Minibinder variants against a Cytophagales methylated-DNA--protein-cysteine methyltransferase

The target is methylated-DNA--protein-cysteine methyltransferase from Cytophagales, possibly a single domain of it.

Target sequence: MYELLYNSPIGLLLVKGSQAGIRSVQFQTDHSYHLAQDQQLPDCMLEAVEQLTDYFCHQRNSFDLPLDLSGTPFQQTVWKALLNIPPGQTLSYGQLAERIGAPGSARAVGMANAQNPCLILLPCHRVIGSNGVLTGYAGGLLRKQWLLQHEQQVLQLCLF

Starting binder sequence: GREERREVLLDYLKNGKDFKEYQAQRLKENFPSYLKRAKKKGASDEQIAKGTKIFVDKLELILQ

The predicted pose of the binder on its target:
Amino acid sequence: MYELLYNSPIGLLLVKGSQAGIRSVQFQTDHSYHLAQDQQLPDCMLEAVEQLTDYFCHQRNSFDLPLDLSGTPFQQTVWKALLNIPPGQTLSYGQLAERIGAPGSARAVGMANAQNPCLILLPCHRVIGSNGVLTGYAGGLLRKQWLLQHEQQVLQLCLF
Amino acid sequence: GREERREVLLDYLKNGKDFKEYQAQRLKENFPSYLKRAKKKGASDEQIAKGTKIFVDKLELILQ
């Protein structure tokens, strides 16, 4: 298992992966956390750094990275469906439940969304309450709002 | 290009340089390309100002 720290505009990201793919992206809240690592990183993790930098610098709105996800079949269904929500768009938890063939499962979808191992790469921030209210995000609601606004800004720049 | 950017990113990760300065420089390099595209596509002064504000605000956030 390999780790790296990515210093993003909205906080420090701890990225974990292997030769098989990216396993997690989470905000690191412990500022005393240090990686005493000089290890050779797998190519997928170097590519993740490049794509995250492109994303934050207005050059990319979606990711093309191998993911190595562990979860129940239901969790994996929810997480993979997130990839089909275009940047700049949102779905409600109920709409996502319908999209995966599980109408009435909005609460279970929300629980799977809260367990998203790869923040940003799996865009759980694009799922919101049916009235447009931001209801939860593993990285905090301020970061959720920031990501939604950032993606709208990238779309504005891409009109040209 | 991309390979050159990848090598710079590896150096920042390996040597612990201030990644915020790299991100800021990357954003500054992207703005002329945006401006060229916007003008070529006939963007209004208001549209260009809005895009310019997006770049400036993001740059200020990165450099805080």

All structures and binding effects described here are computational predictions, not measurements.

The first variant, F19Q+N30S, is predicted to bind more strongly than the starting binder. In binder helix 2, F19 rests against the target's Y6 and N7, whereas Q19 hydrogen-bonds to the backbone of target L5 and N7. S30 still touches target Q59 but lacks the bond N30 made to the target's C57 backbone. An amide plausibly suits the exposed strand backbone, though neither replacement is tested alone. This variant becomes the template, the design on which further replacements are made.

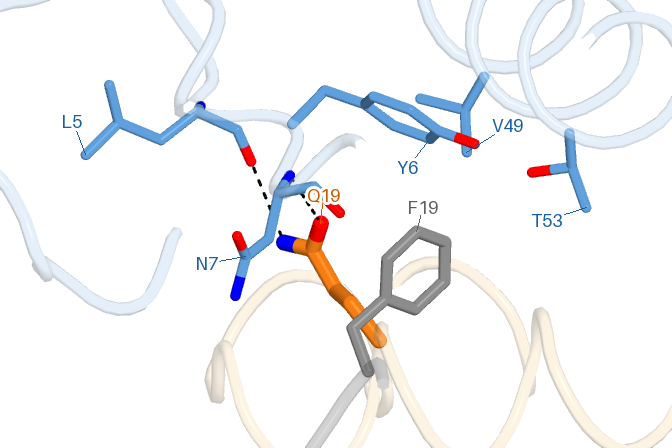
F19Q beside target L5, Y6 and N7, with the old side chain gray, the new one orange and target residues blue, as in all close-ups. Each close-up shows one of several predicted models, with close polar atoms joined by dashes; a bond that most other predictions lack is treated as absent in the text.

For K20R+I54A, the predicted effect on binding is highly unfavorable. In the template, K20 contacts target N7 and the S8 backbone, while I54 in helix 3 lies against target Q153 and L157. The variant cannot be placed reliably on the target. Alanine removes most of a hydrophobic side chain, a possible cause that cannot be separated from K20R. The template stays.

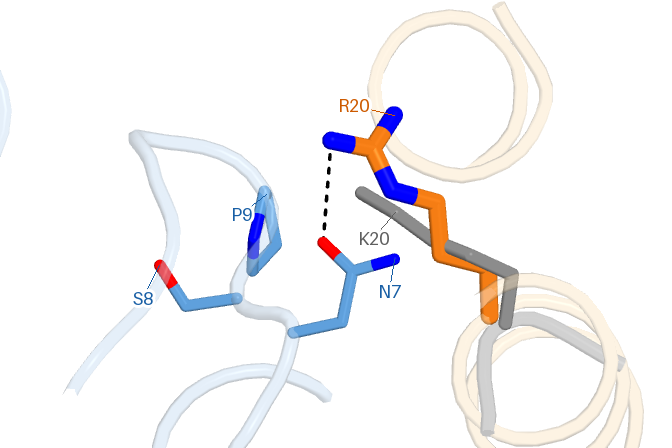
K20R near target N7, S8 and P9.

When R5H+F55N is introduced, predicted binding declines sharply. The template's R5, in helix 1, forms a salt bridge with target E50, and its F55 meets target H58 and L157. No dependable model of the complex emerges. Histidine is short and mostly uncharged, and asparagine offers little nonpolar surface, so either could be responsible. Both are dropped.

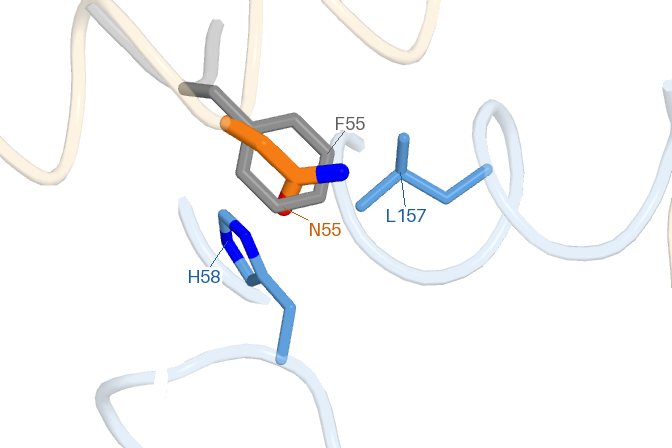
F55N near target H58 and L157.

Against the template, L27Y+I54A loses heavily on predicted affinity. Binder L27 in helix 2 normally sits against target C57 and H58, and the variant's binding mode is unresolved. Tyrosine may be too bulky there, but the shortened side chain at binder position 54 could also account for the result. The template is kept.

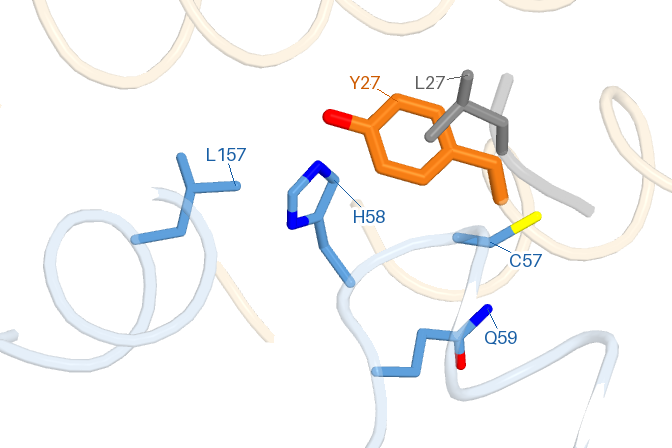
L27Y near target C57, H58 and Q59.

R26N+Y34V is expected to bind far more weakly than the template. From helix 2, R26 bridges to target E50 and D54 and touches T53, while binder Y34 reaches target L157. The variant has no trustworthy placement. Asparagine cannot form those salt bridges and valine has much less reach than tyrosine, so both are plausible liabilities. Neither is retained.

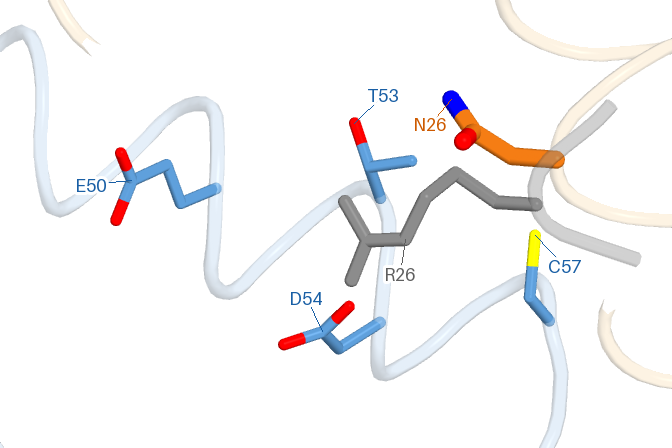
R26N near target E50, T53 and D54.

Y34H alone has a strongly unfavorable computed effect. Binder Y34 lies against target L157, but H34 turns to target H58, touching it and hydrogen-bonding to its backbone. Binder F55 also loses contact with target H58 and L157. The new bond apparently does not make up for the lost hydrophobic packing around the target's L157, and the template is unchanged.

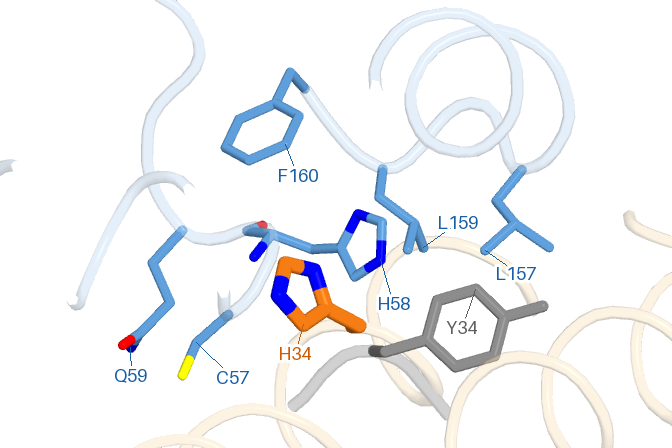
Y34H near target H58, Q59 and L157.

With I54Q in the template, modelled binding falls steeply. The binder's isoleucine had covered target Q153 and L157, and with glutamine no reliable complex is obtained. As a lone replacement, it shows that the prediction is sensitive to this position, probably because a flexible polar side chain is a poor partner for the target's leucine. I54 stays.

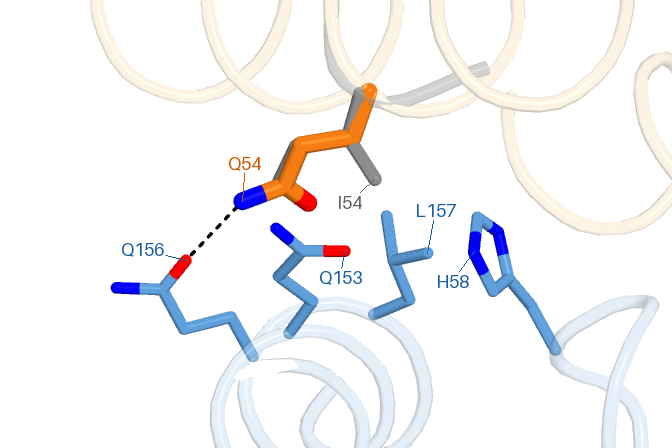
I54Q near target Q153, Q156 and L157.

The L10K+I62L variant falls far behind the template on predicted affinity. In helix 1, L10 touches target L41 and L46, but K10 keeps only L46. At the end of helix 3, L62 meets target P9 just as I62 does. Binder Q23 gains contact with target Y6, while the salt bridge from binder R5 to target E50 disappears, as do the contacts of binder L13 with target L4 and binder F55 with target H58. A charge beside the target's leucines may unsettle helix 1, although I62L cannot be excluded. The variant is discarded.

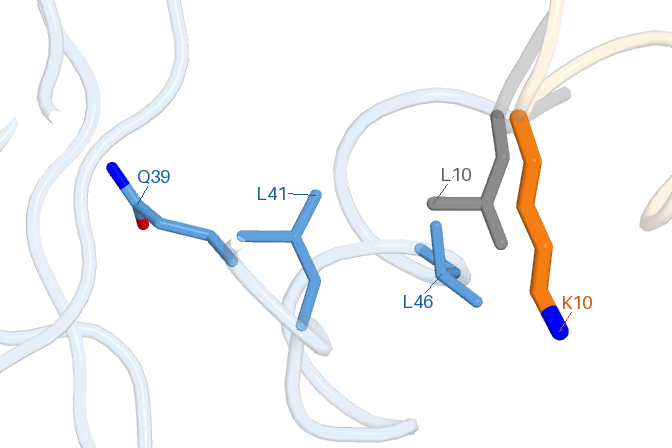
L10K near target L41 and L46.

Q19G+L27V is predicted to bind much more weakly than the template. Glycine gives up the bonds from binder Q19 to the target's L5 and N7 backbone, and V27 keeps target C57 but no longer reaches H58. Binder F55 and K58 also lose interactions with target H58, and binder G16 loses its bond to target N7. New contacts, including binder Y12 with target Y6 and N7, apparently do not compensate for trimming helix 2. The template stands.

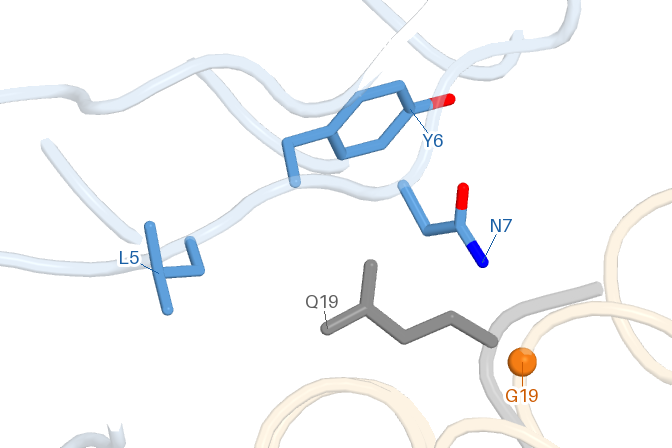
Q19G beside target L5, Y6 and N7.

The computed effect of Y22R+A38D is very unfavorable. In helix 2 of the template, Y22 hydrogen-bonds to target E50 and touches T53, and A38 sits against target F160. The variant's position on the target is uncertain. Aspartate would put a negative charge beside an aromatic ring at the target's C-terminus, a likely mismatch, though the share due to Y22R is unknown. Neither is kept.

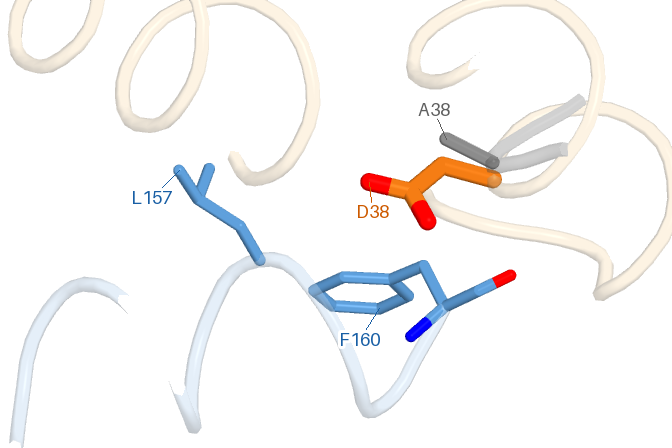
A38D near target L157 and F160, with the variant laid onto the earlier design's pose.

Introducing A38V+G51R greatly reduces predicted binding. The template's A38 meets target F160, and G51 in helix 3 only grazes target L157. No convincing complex is found for the variant. Both replacements enlarge very small residues, so crowding near the target's C-terminal end is a reasonable guess. The template carries on.

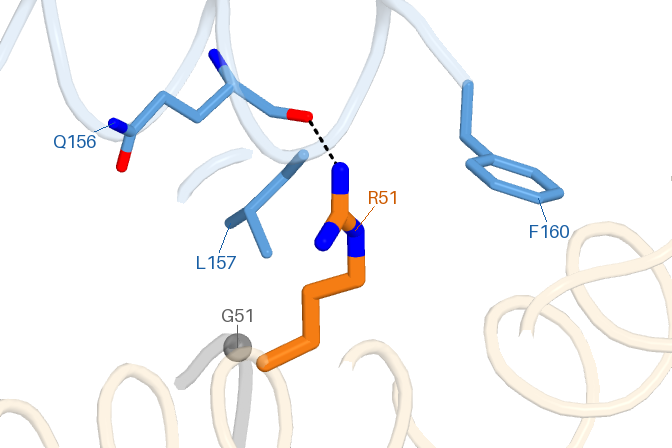
G51R near target Q156, L157 and F160.

Against the template, G16L+Q23M wins on predicted affinity. At the start of helix 2, L16 preserves the backbone hydrogen bond from G16 to target N7 and adds side-chain contact with target N7 and L12. Binder Q23 had hydrogen-bonded to target Y6 and the N7 backbone, whereas M23 nestles against target Y6 and P9. More nonpolar coverage of this strand and loop may explain the gain, which belongs to the pair. This variant is the new template.

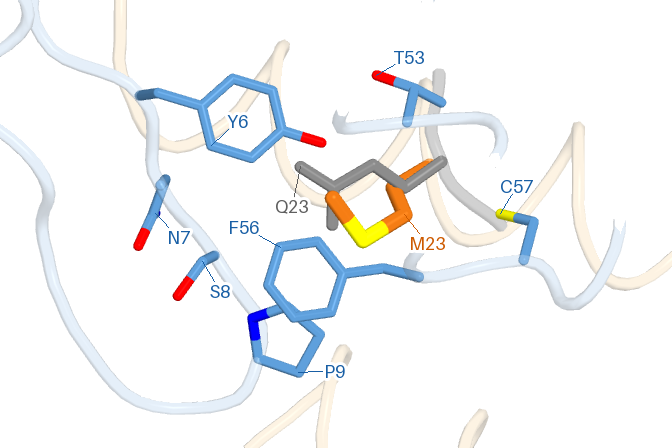
Q23M among target Y6, N7, S8 and P9.

Y34H, made on this template, is expected to bind far more weakly. Here binder Y34 touches both L157 and F160 of the target. H34 instead contacts target H58 and L159 and hydrogen-bonds to their backbones and to Q59. Binder K41 loses its packing with target F160, binder K50 with target Q156, and binder F55 with target H58. Despite further polar bonds elsewhere, leaving the hydrophobic patch again appears costly, and Y34 remains.

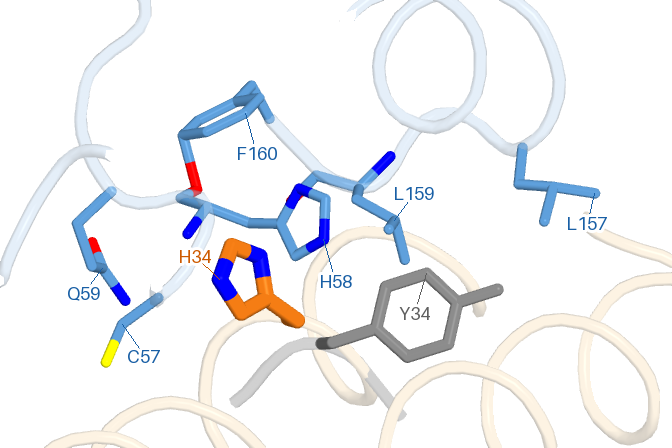
Y34H near target H58, Q59, L157, L159 and F160.

For K41V+I54N, the modelled effect is unfavorable. K41, at the end of helix 2, touches target F160 and bonds to its backbone, while V41 meets target C158 instead. Binder N54 keeps target Q153 but loses H58 and L157. Binder A38, A43 and Q47 all let go of target F160. Losing coverage of the target's L157 and F160 probably outweighs new bonds from binder S30 and R37 to the target's C57 and H58 backbone. The template is retained.

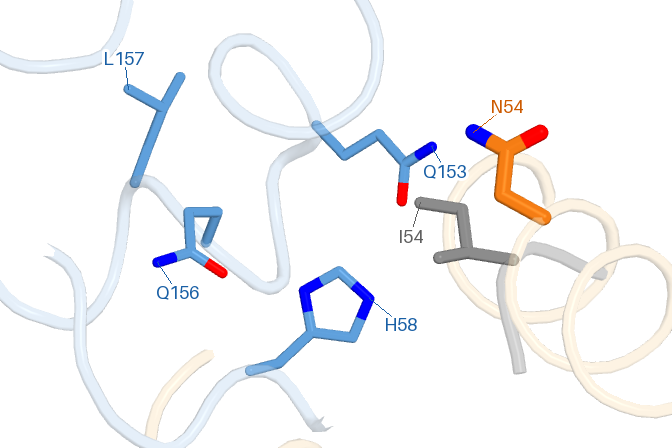
I54N near target H58, Q153 and L157.

When R6M+K58F is introduced, predicted binding declines. In helix 1, M6 still touches target L46 but loses the salt bridge from R6 to target D43. In helix 3, K58 hydrogen-bonds to target H58 and H150 and lies along W146. Binder F58 spreads over target P9, F56, C57, H58 and W146 without those bonds. The broader contact seems not to repay the polar interactions lost at the two sites, and the pair is dropped.

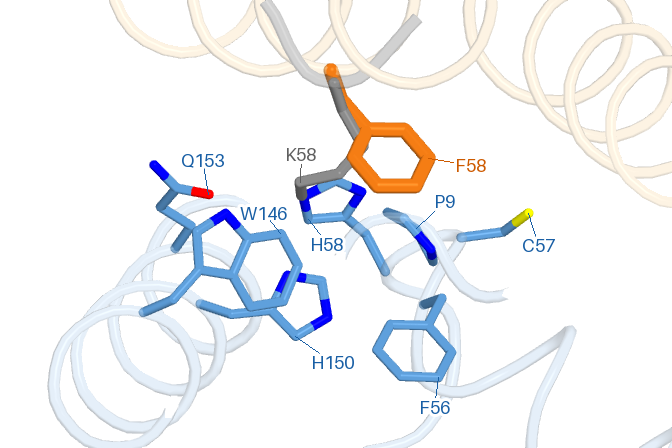
K58F among target P9, F56, H58, W146 and H150.

Q47N+I54V loses to the template on computed affinity. In helix 3, Q47 touches target F160, but the shorter N47 makes no lasting contact. Binder V54 keeps target Q153 and loses H58 and L157. Valine is still hydrophobic, which suggests that reach matters too at position 54, although Q47N may contribute. The template does not change.

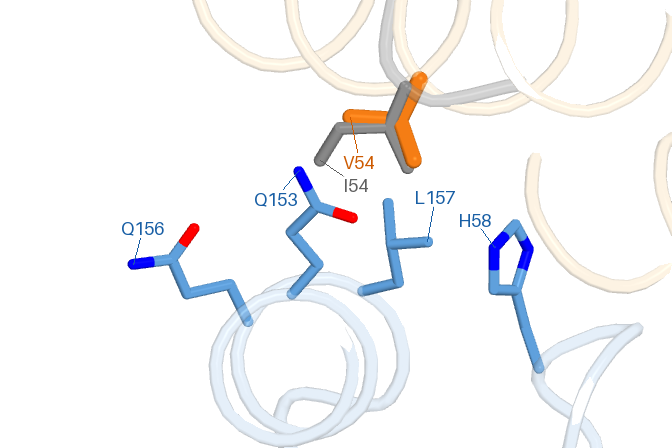
I54V near target H58, Q153 and L157.

K14P is predicted to bind more strongly than the template. Neither lysine nor proline holds a steady target contact from this binder loop. Binder K41 loses its bond to the target's F160 backbone and binder K50 its contact with target Q156, so the contacts do not explain the gain. Proline may stiffen the turn between helices 1 and 2. The variant becomes the template.

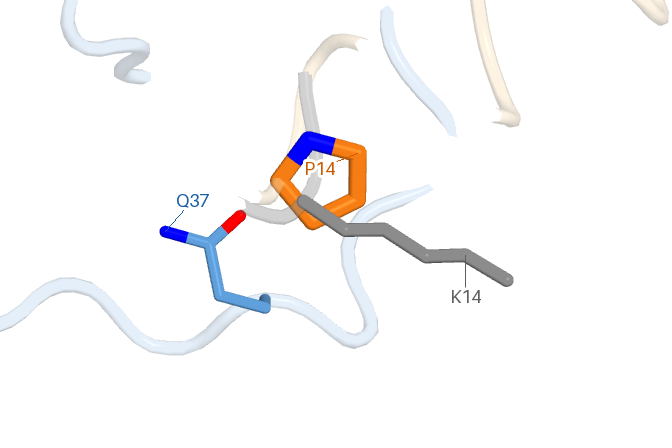
K14P with target Q37.

The predicted effect of Y34M+K58I is severely unfavorable. Where binder Y34 rests against target L157, M34 only brushes target H58, Q59 and L157. Binder I58 still meets target H58 and W146 but cannot make lysine's hydrogen bonds to H58 and H150. Binder I54 and F55 both come away from target L157. The loosened hydrophobic cluster and the missing bonds may both contribute, and the template is kept.

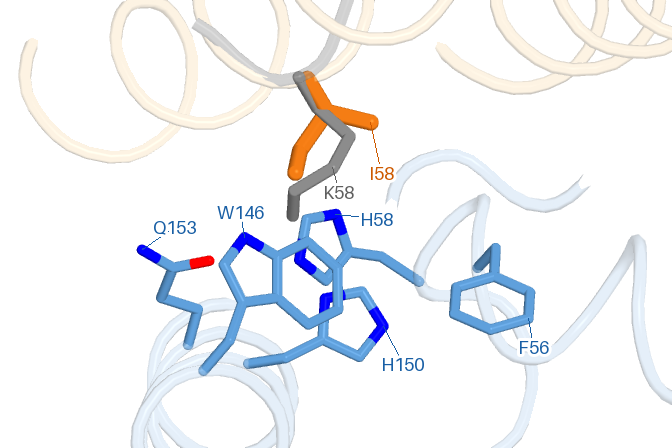
K58I near target H58, W146 and H150.

With R6M+K58Y, modelled binding drops substantially. Binder M6 gives up the salt bridge to target D43 and only skims L46, E47 and E50. Binder Y58 touches target P9, F56, H58 and W146 and bonds to the F56 backbone, but loses the bonds to target H58 and H150. Binder L27 also loses target C57, and binder F55 loses target H58. As with phenylalanine, a ring seems not to offset the lost polar interactions, though R6M accompanies both. The template stays.

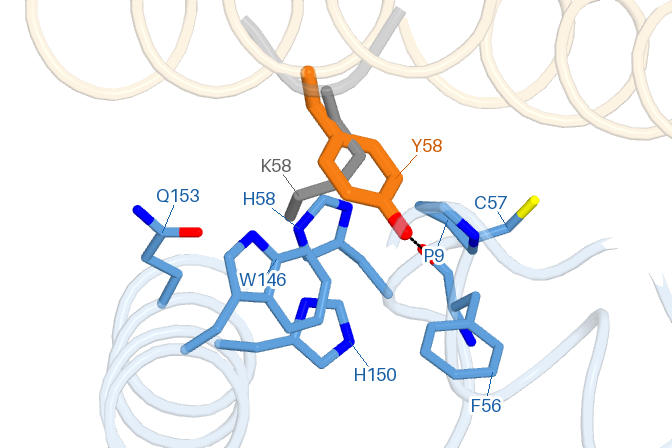
K58Y among target P9, F56, H58, W146 and H150.

The best design overall carries K14P+G16L+Q19's parent replacement F19Q, together with Q23M+N30S. It is predicted to bind far better than the starting binder, and its interface is modelled with confidence.

Final binder sequence: GREERREVLLDYLPNLKDQKEYMAQRLKESFPSYLKRAKKKGASDEQIAKGTKIFVDKLELILQ

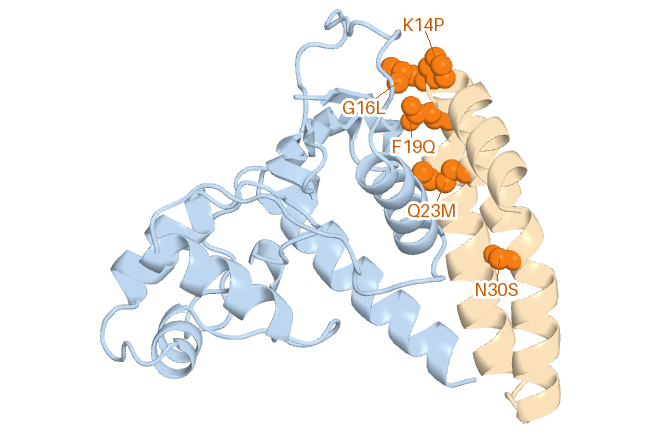
The final complex, with the target pale blue, the binder pale orange and the side chains that differ from the start as orange spheres.

The predictions favor a binder that covers the target's L157 and F160 with well-fitted hydrophobic groups. The clearest evidence is for binder Y34 and I54, where single replacements are very costly in the models. Binder F55 completes the cluster at target L157, while binder A38, K41, A43 and Q47 surround target F160. Shorter or more polar residues at 34 and 54 are disfavored, and paired replacements suggest keeping 38 and 51 small.

Along the target's N-terminal strand and loop, the predictions favor glutamine at binder position 19 for backbone hydrogen bonds, flanked by nonpolar L16 and M23, with proline in the binder loop at 14. The target's acidic D43, E50 and D54 are met by binder arginines 5, 6 and 26, and its L46 and V49 by helix 1 leucines. Binder L27 covers target C57, and binder L61 and I62 cover target P9. Lysine at binder position 58 appears to suit a site that offers both the W146 ring and hydrogen bonds to target H58 and H150. Most of these preferences rest on paired replacements or modelled contacts and are less certain. Overall, the predictions disfavor removing the salt bridges, exchanging binder K58 for an aromatic or aliphatic residue, and trading hydrophobic contact at target L157 for extra hydrogen bonds.